The target is an HD domain-containing protein from Bacillota.

Target sequence: MSLVDIAIEFAATAHQSQYRKGTHTPYISHPFAVAMLLSSYNCSEKAIIAALLHDVLEDTDIAEQQITDQFGPEVTSIVKACSEPDKSLSWEERKTHTIESIPSSPLEVRLVACADKLHNLRSMKRDYEAFGPSFWSRFKRGEKEQAWYYKGLASAFARAKDGSQHPLFAKFIYEVNEFFC

Starting minibinder: GKEERKEAKKELKELRKERREETDEILENFYNMVEKLSKNLDNKTEEEKAEILADRFKEFFQLFLKYKEFFEAFDKALDLLEEFLDEEEEEDK

Predicted complex (target, then binder):
Amino acid sequence: MSLVDIAIEFAATAHQSQYRKGTHTPYISHPFAVAMLLSSYNCSEKAIIAALLHDVLEDTDIAEQQITDQFGPEVTSIVKACSEPDKSLSWEERKTHTIESIPSSPLEVRLVACADKLHNLRSMKRDYEAFGPSFWSRFKRGEKEQAWYYKGLASAFARAKDGSQHPLFAKFIYEVNEFFC
Amino acid sequence: GKEERKEAKKELKELRKERREETDEILENFYNMVEKLSKNLDNKTEEEKAEILADRFKEFFQLFLKYKEFFEAFDKALDLLEEFLDEEEEEDK
């Protein structure tokens, strides 16, 4: 059984009984979609495994050491970088921290983060198409604040301090601009 | 001539865009399939659901890797065509 197969099982078990907010869709569908997206851009196996696990520390009872023991310190480092550091901060403060951290993050961390946000963006687009403008009532913050956040993310992915670029960032930037005109 | 090469390069660019769009459609269809599968598992425990979803994703991911092999071969063919067009452009100088 491959290391990716082990990560698929690990993440599915860790997220059992969890559902995407406001839906009947199992939460594990999100890590699966993020991993598929990274694979479609030929990202590394470590990035794919980290994507499968990227919410495990934040949303489950799994300890950091369990990830390190099974998948190693490099995967664990990426998963930790994807987790929000302080839940006591305001929504705006947490999102500003995320935006500001991206340009200095390692490439694989930026790829996982970008794929995560692209899947969330595509989920919002699908729900907007299904429910129209009333869709925004699901968020404590409305359309304007979400546009601010996603445009900030797009700018952050474009401004990597190490100068590295990637087609996934370009795709995300394009779709943000398309959706939030 | 020059105009024919310019149009050919534009067509290659469009083919790459179409290829990306096809892959994105496969990913969207996968996501929709997971939602439908989950609804058919209402009579399962949450543990059984997790096992079934993991097994199905492992199978789908292996099929997707085979799809990618064909995708990469197509991409390589487009690279070769682009190199040919660039060589003809240099010969016209």

All structures and outcomes here are computed predictions, with no binding measured.

## Variant 1

The starting minibinder is our first template. Its helix 1 takes tyrosine in place of Arg20, which hydrogen-bonds to target Ser40. Helix 2 takes lysine in place of Glu47, threonine in place of Leu53 and aspartate in place of Phe64, which touch target Gln16, Pro26 and Met36 respectively.

Once these edits are in, predicted affinity is far lower. Binder Tyr20 loses the hydrogen bonds, Thr53 hardly reaches the target, and Asp64 puts a charge against nonpolar target Met36, probably at a cost.

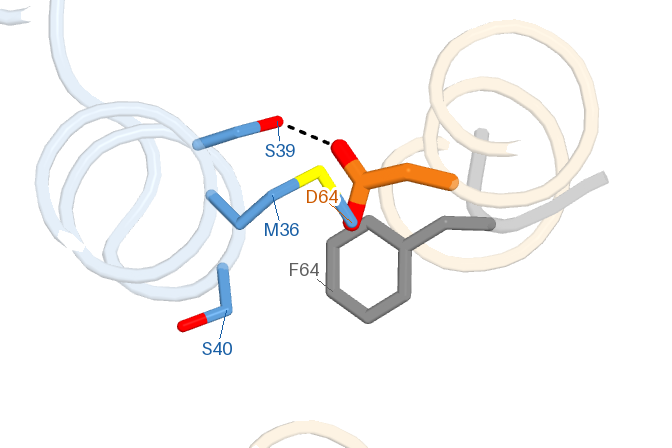
Aspartate (orange) in place of Phe64 (gray), near target Met36, Ser39 and Ser40 (blue). These views use one predicted model apiece and draw its polar contacts as dashes; a bond that most other predictions lack is treated as absent in the text.

## Variant 2

We put isoleucine in place of Thr23, which grazes target Ser40; isoleucine in place of Ala54, against target Glu9; and tyrosine in place of Phe61, against target Val4, Met36 and Ser39.

The short version: better predicted binding, making this the template. Binder Ile54 also reaches target Ala12, and Tyr61 trades target Ser39 for Phe32. Fuller nonpolar packing by helix 2 may explain the gain.

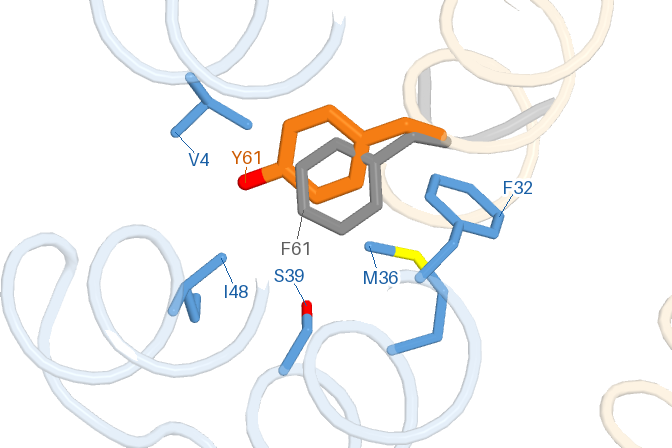
Tyrosine in place of Phe61, near target Val4, Phe32 and Met36.

## Variant 3

Here we have leucine in place of Glu35, methionine in place of Glu46, tyrosine in place of Lys58 and tryptophan in place of Lys68. The originals respectively touch target Thr25, hydrogen-bond to Tyr19, pair with Glu9 and hydrogen-bond to Ser39 and Asn42.

Regarding the target, this variant is predicted to bind far worse than the template. No reliable pose emerges; perhaps too many polar links disappear together.

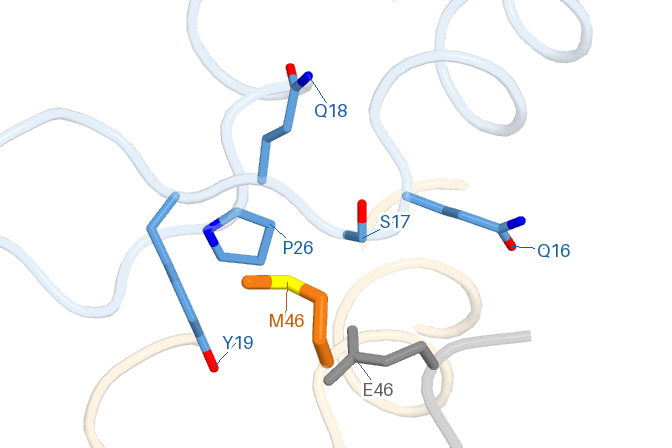
Methionine in place of Glu46, near target Gln16, Ser17 and Tyr19.

## Variant 4

Helix 1 takes proline in place of Phe30 and aspartate in place of Lys39, which contact target Phe32 and His24 respectively. Helix 2 takes arginine in place of Lys68, partner of target Ser39 and Asn42.

Evaluated for binding, these edits get an unfavorable prediction. Binder Arg68 keeps both partners, but Pro30 and Asp39 lose steady contact. Proline lacks a backbone amide hydrogen and may distort the helix.

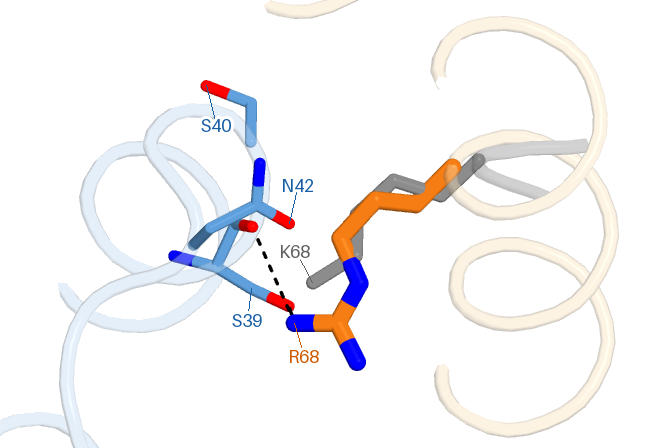
Arginine in place of Lys68, near target Ser39 and Asn42.

## Variant 5

The edits are glutamate in place of Arg20, lysine in place of Glu46, phenylalanine in place of Glu47 and tyrosine in place of Phe60. The originals meet target Ser40 and Tyr41, Tyr19, Gln16 (faintly), and Phe32 and Met36, respectively.

With these in the sequence, computed affinity is much lower. Binder Glu20 disengages, Lys46 loses target Tyr19, and Tyr60 loses target Phe32. Hydrogen bonds broken on both helices probably contribute.

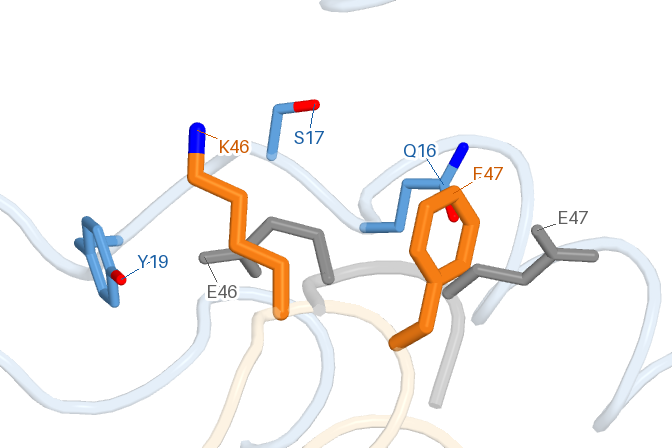
Lysine in place of Glu46 and phenylalanine in place of Glu47, near target Gln16, Ser17 and Tyr19.

## Variant 6

We put phenylalanine in place of Val34, which brushes target Pro26 and Ser29, and leucine in place of Lys58, which touches target Asp5 and Ile8 and salt-bridges Glu9. Methionine in place of Arg19 and tyrosine in place of Asp75 alter positions without steady contacts.

In short, predicted binding improves, and this becomes the template. Binder Phe34 rests on target Ser29, while Leu58 keeps target Asp5 and Ile8. Nonpolar packing may outweigh the lost salt bridge.

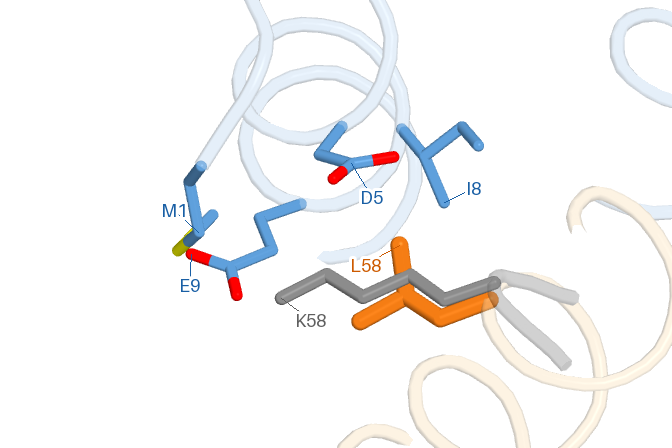
Leucine in place of Lys58, near target Asp5, Ile8 and Glu9.

## Variant 7

Helix 1 takes glutamine in place of Arg20, glutamate in place of Leu27, lysine in place of Glu35 and glycine in place of Ser38. The originals touch target Ser40, Met36 and Leu37, Thr25, and His24, respectively.

This variant is modelled as a far worse binder than the template, with no dependable pose. Glutamate probably suits the greasy target Met36 and Leu37 poorly.

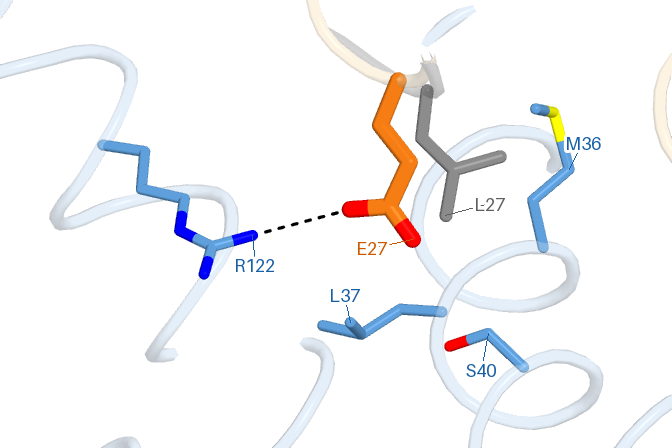
Glutamate in place of Leu27, near target Met36 and Leu37.

## Variant 8

We try valine in place of Phe34, against target Ser29, and proline in place of Phe60, against target Phe32 and Met36. Aspartate in place of Glu47 and methionine in place of Leu65 alter faint contacts with target Gln16 and Ser39.

The computed call is strongly unfavorable, and placement is uncertain. Earlier templates tolerate binder Val34, so proline within helix 2 is the likelier cause.

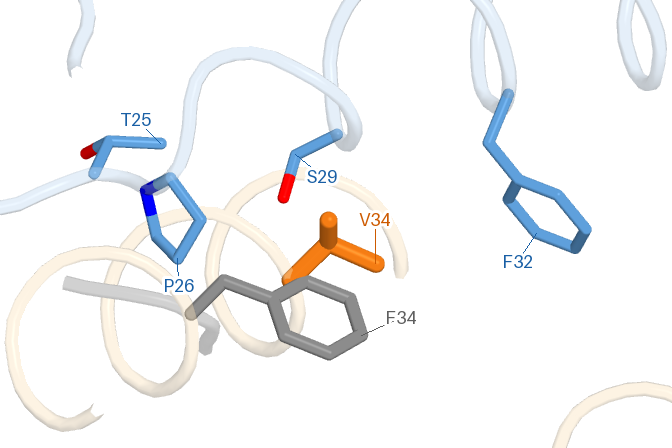
Valine in place of Phe34, laid onto the template's pose near target Pro26 and Ser29.

## Variant 9

Binder Tyr31 touches target Thr25, Ser29, Ala33 and His119 and hydrogen-bonds to the target's Arg20. We put glutamate in place of Tyr31, methionine in place of Leu27 (against target Met36 and Leu37) and arginine in place of Lys68 (against target Ser39 and Asn42).

Once these are in, expected affinity is lower. Binder Met27 and Arg68 keep their partners, but Glu31 makes only a hydrogen bond to target His119. The ring's broad packing is probably missed.

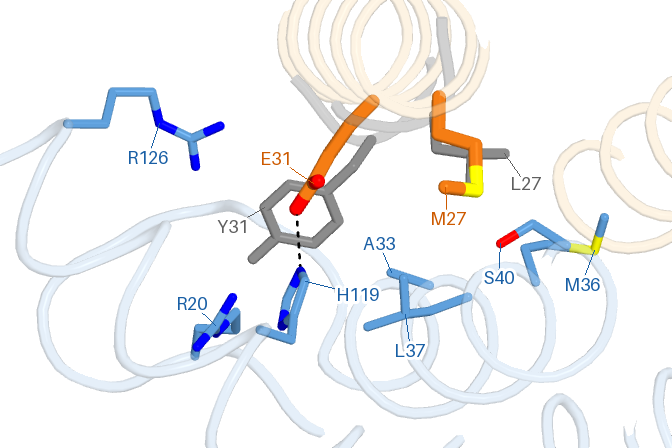
Glutamate in place of Tyr31 and methionine in place of Leu27, near target Met36, Leu37 and His119.

## Variant 10

This variant has lysine in place of Arg20, glutamate in place of Tyr31, phenylalanine in place of Glu46 and leucine in place of Lys68. The originals hydrogen-bond to target Ser40, Arg20, Tyr19 and Asn42 respectively.

The short version: far worse predicted binding. No trustworthy pose appears, plausibly because anchors change all along the interface.

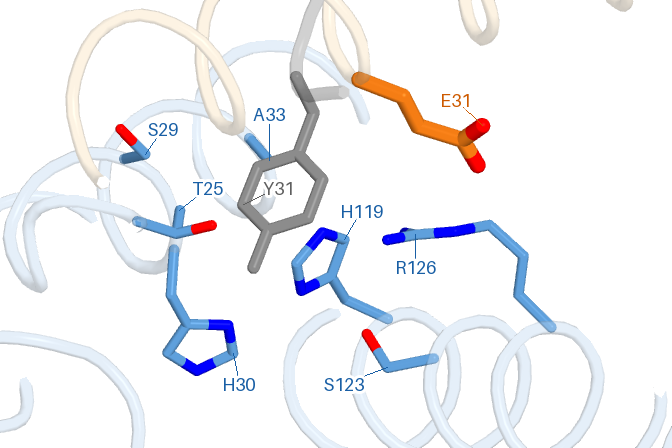
Glutamate in place of Tyr31, laid onto the template's pose near target Ser29, Ala33 and His119.

## Variant 11

We combine tyrosine in place of Arg20, glutamate in place of Tyr31 and glycine in place of Ser38. The originals hydrogen-bond to target Ser40 and Tyr41, Arg20, and the His24 backbone, respectively.

The variant is predicted to bind the target worse than the template does. Binder Glu31 gains a salt bridge to target Arg126, but Tyr20 disengages and Gly38 scarcely touches. The new charge pair apparently cannot repay those losses.

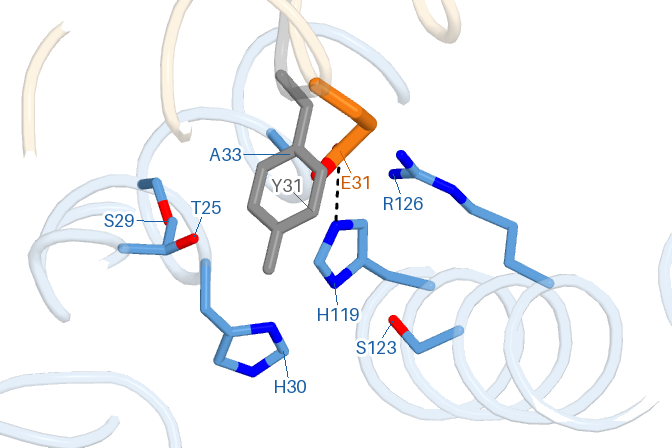
Glutamate in place of Tyr31, near target His119 and Arg126.

## Variant 12

Here we have tyrosine in place of Ile23 and leucine in place of Phe64, both near target Ser40; phenylalanine in place of Asp24, which salt-bridges target Arg122; and asparagine in place of Glu72, which hydrogen-bonds to target Asn42.

The prediction for binding is strongly unfavorable, without a settled pose. Adjacent new rings may crowd this site while removing its charge pair.

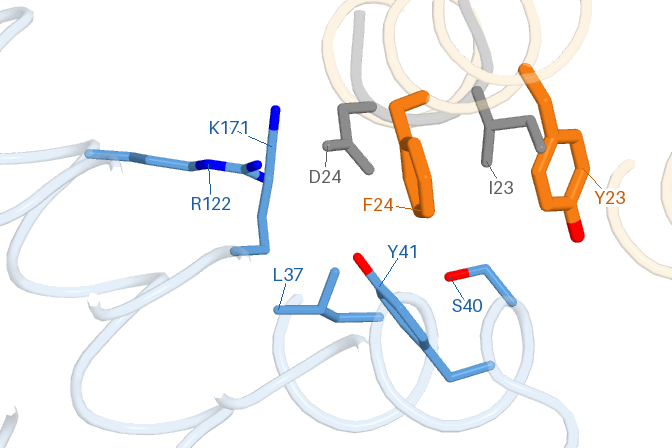
Phenylalanine in place of Asp24 and tyrosine in place of Ile23, near target Ser40 and Arg122.

## Variant 13

The edits are asparagine in place of Asp24, histidine in place of Asn32, leucine in place of Glu35 and leucine in place of Phe60. The originals contact target Arg122, Arg126, His24 and Thr25, and Phe32 and Met36, respectively.

With these in, modelled affinity is far lower. Binder His32 keeps its partner, but Asn24 trades the salt bridge for a hydrogen bond to target Tyr41, and Leu60 hardly reaches the target. Lost charge and bulk may both matter.

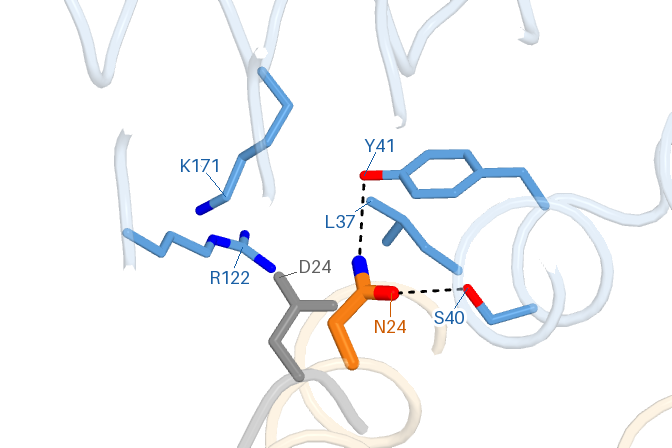
Asparagine in place of Asp24, near target Tyr41 and Arg122.

## Variant 14

Helix 2 takes lysine in place of Glu46, lysine in place of Glu47, histidine in place of Phe57 and leucine in place of Phe71. The originals touch target Tyr19, Gln16 (faintly), Ile8, Ile28 and Phe32, and Ser40, respectively.

In brief, predicted binding is much worse. Binder Lys46 loses target Tyr19, His57 loses target Ile8, and Lys47 and Leu71 disengage. Polar histidine probably fills its nonpolar site poorly.

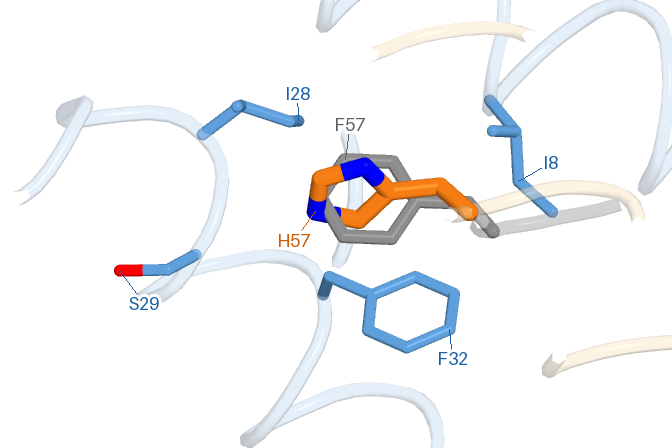
Histidine in place of Phe57, near target Ile8, Ile28 and Phe32.

## Variant 15

We put lysine in place of Tyr31, Glu35, Leu58 and Phe71, whose partners include target His119, Thr25, Ile8 and Ser40 respectively.

This variant is computed to be a far worse binder than the template. Binder Lys58 regains the salt bridge to target Glu9, but the other lysines make little or no contact. Target Arg122 and Arg126 may repel the added charge on helix 1.

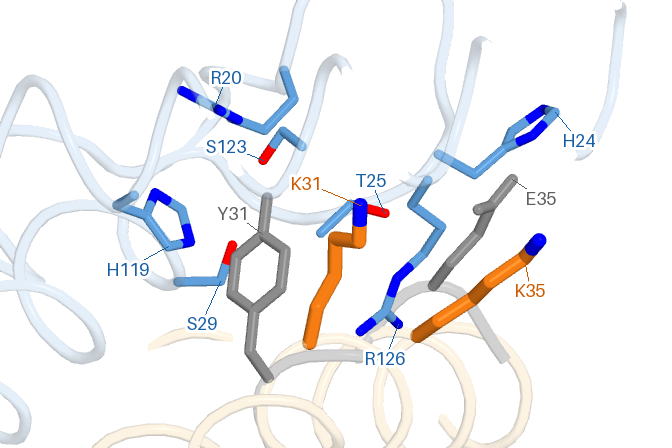
Lysine in place of Tyr31 and Glu35, near target Thr25, Ser123 and Arg126.

## Variant 16

We try tyrosine in place of Arg20, methionine in place of Leu27 and arginine in place of Lys68. The originals meet target Ser40 and Tyr41, Met36 and Leu37, and Ser39 and Asn42, respectively.

The predicted effect on binding is strongly unfavorable. Binder Met27 and Arg68 keep their partners, while Tyr20 leans on target Tyr41 and Pro167 without hydrogen bonds. That loss may contribute, though the contacts do not explain why variant 11 falls less.

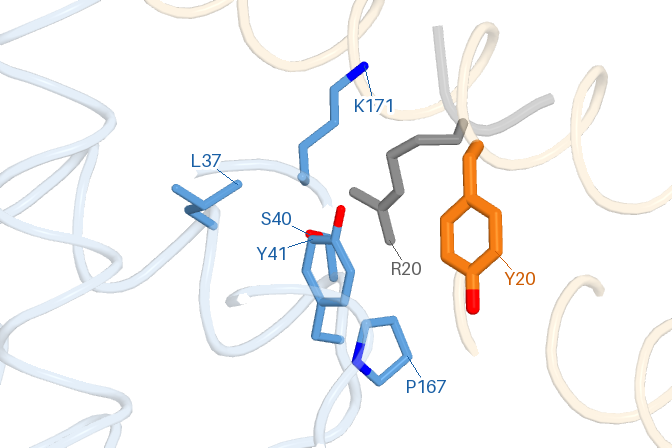
Tyrosine in place of Arg20, near target Ser40, Tyr41 and Pro167.

## Variant 17

The edits are glutamine in place of Glu35, against target His24 and Thr25; methionine in place of Phe60, against target Phe32 and Met36; and leucine in place of Gln62, which grazes target Asp5.

Once these are in, predicted affinity is far lower. No convincing pose forms, so contacts cannot explain the drop, though losing the ring at binder position 60 is a candidate.

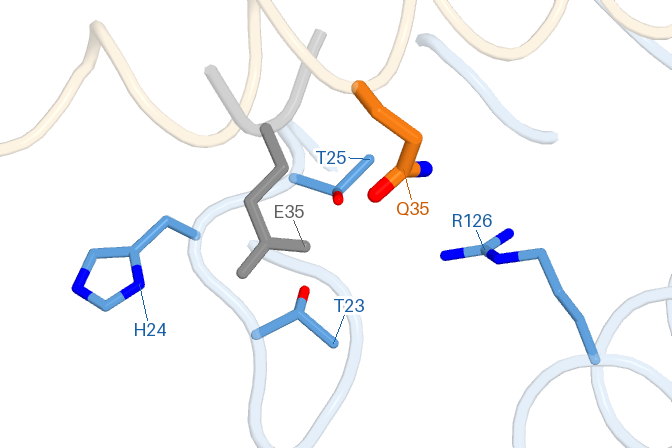
Glutamine in place of Glu35, laid onto the template's pose near target His24 and Thr25.

## What this target wants

The best design is variant 6, which also carries the edits of variant 2. It is predicted to bind better than the start, with a confidently modelled interface.

Final sequence: GKEERKEAKKELKELRKEMREEIDEILENFYNMFEKLSKNLDNKTEEEKAEILIDRFLEFYQLFLKYKEFFEAFYKALDLLEEFLDEEEEEDK

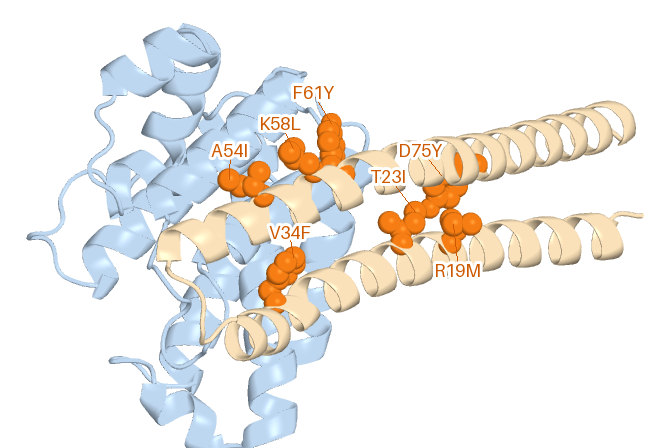
The final complex, with target pale blue, binder pale orange and changed side chains as orange spheres.

Because edits always come in groups, no position's role is isolated. Still, the predictions favor a nonpolar center over target Ile8, Phe32, Met36 and Leu37, supplied by binder Leu27, Phe30, Phe57, Leu58, Phe60 and Tyr61. Binder Ile54 extends it, and the rings of Tyr31 and Phe34 cover target Ser29.

Around this, they favor specific polar partners: binder Arg20 for target Ser40 and Tyr41, Asp24 for target Arg122, Glu35 and Ser38 for target His24, Glu46 for target Tyr19, and Lys68 for target Ser39 and Asn42. They disfavor proline within the helices, charges on nonpolar patches, and giving up the rings at binder positions 31, 57 and 60.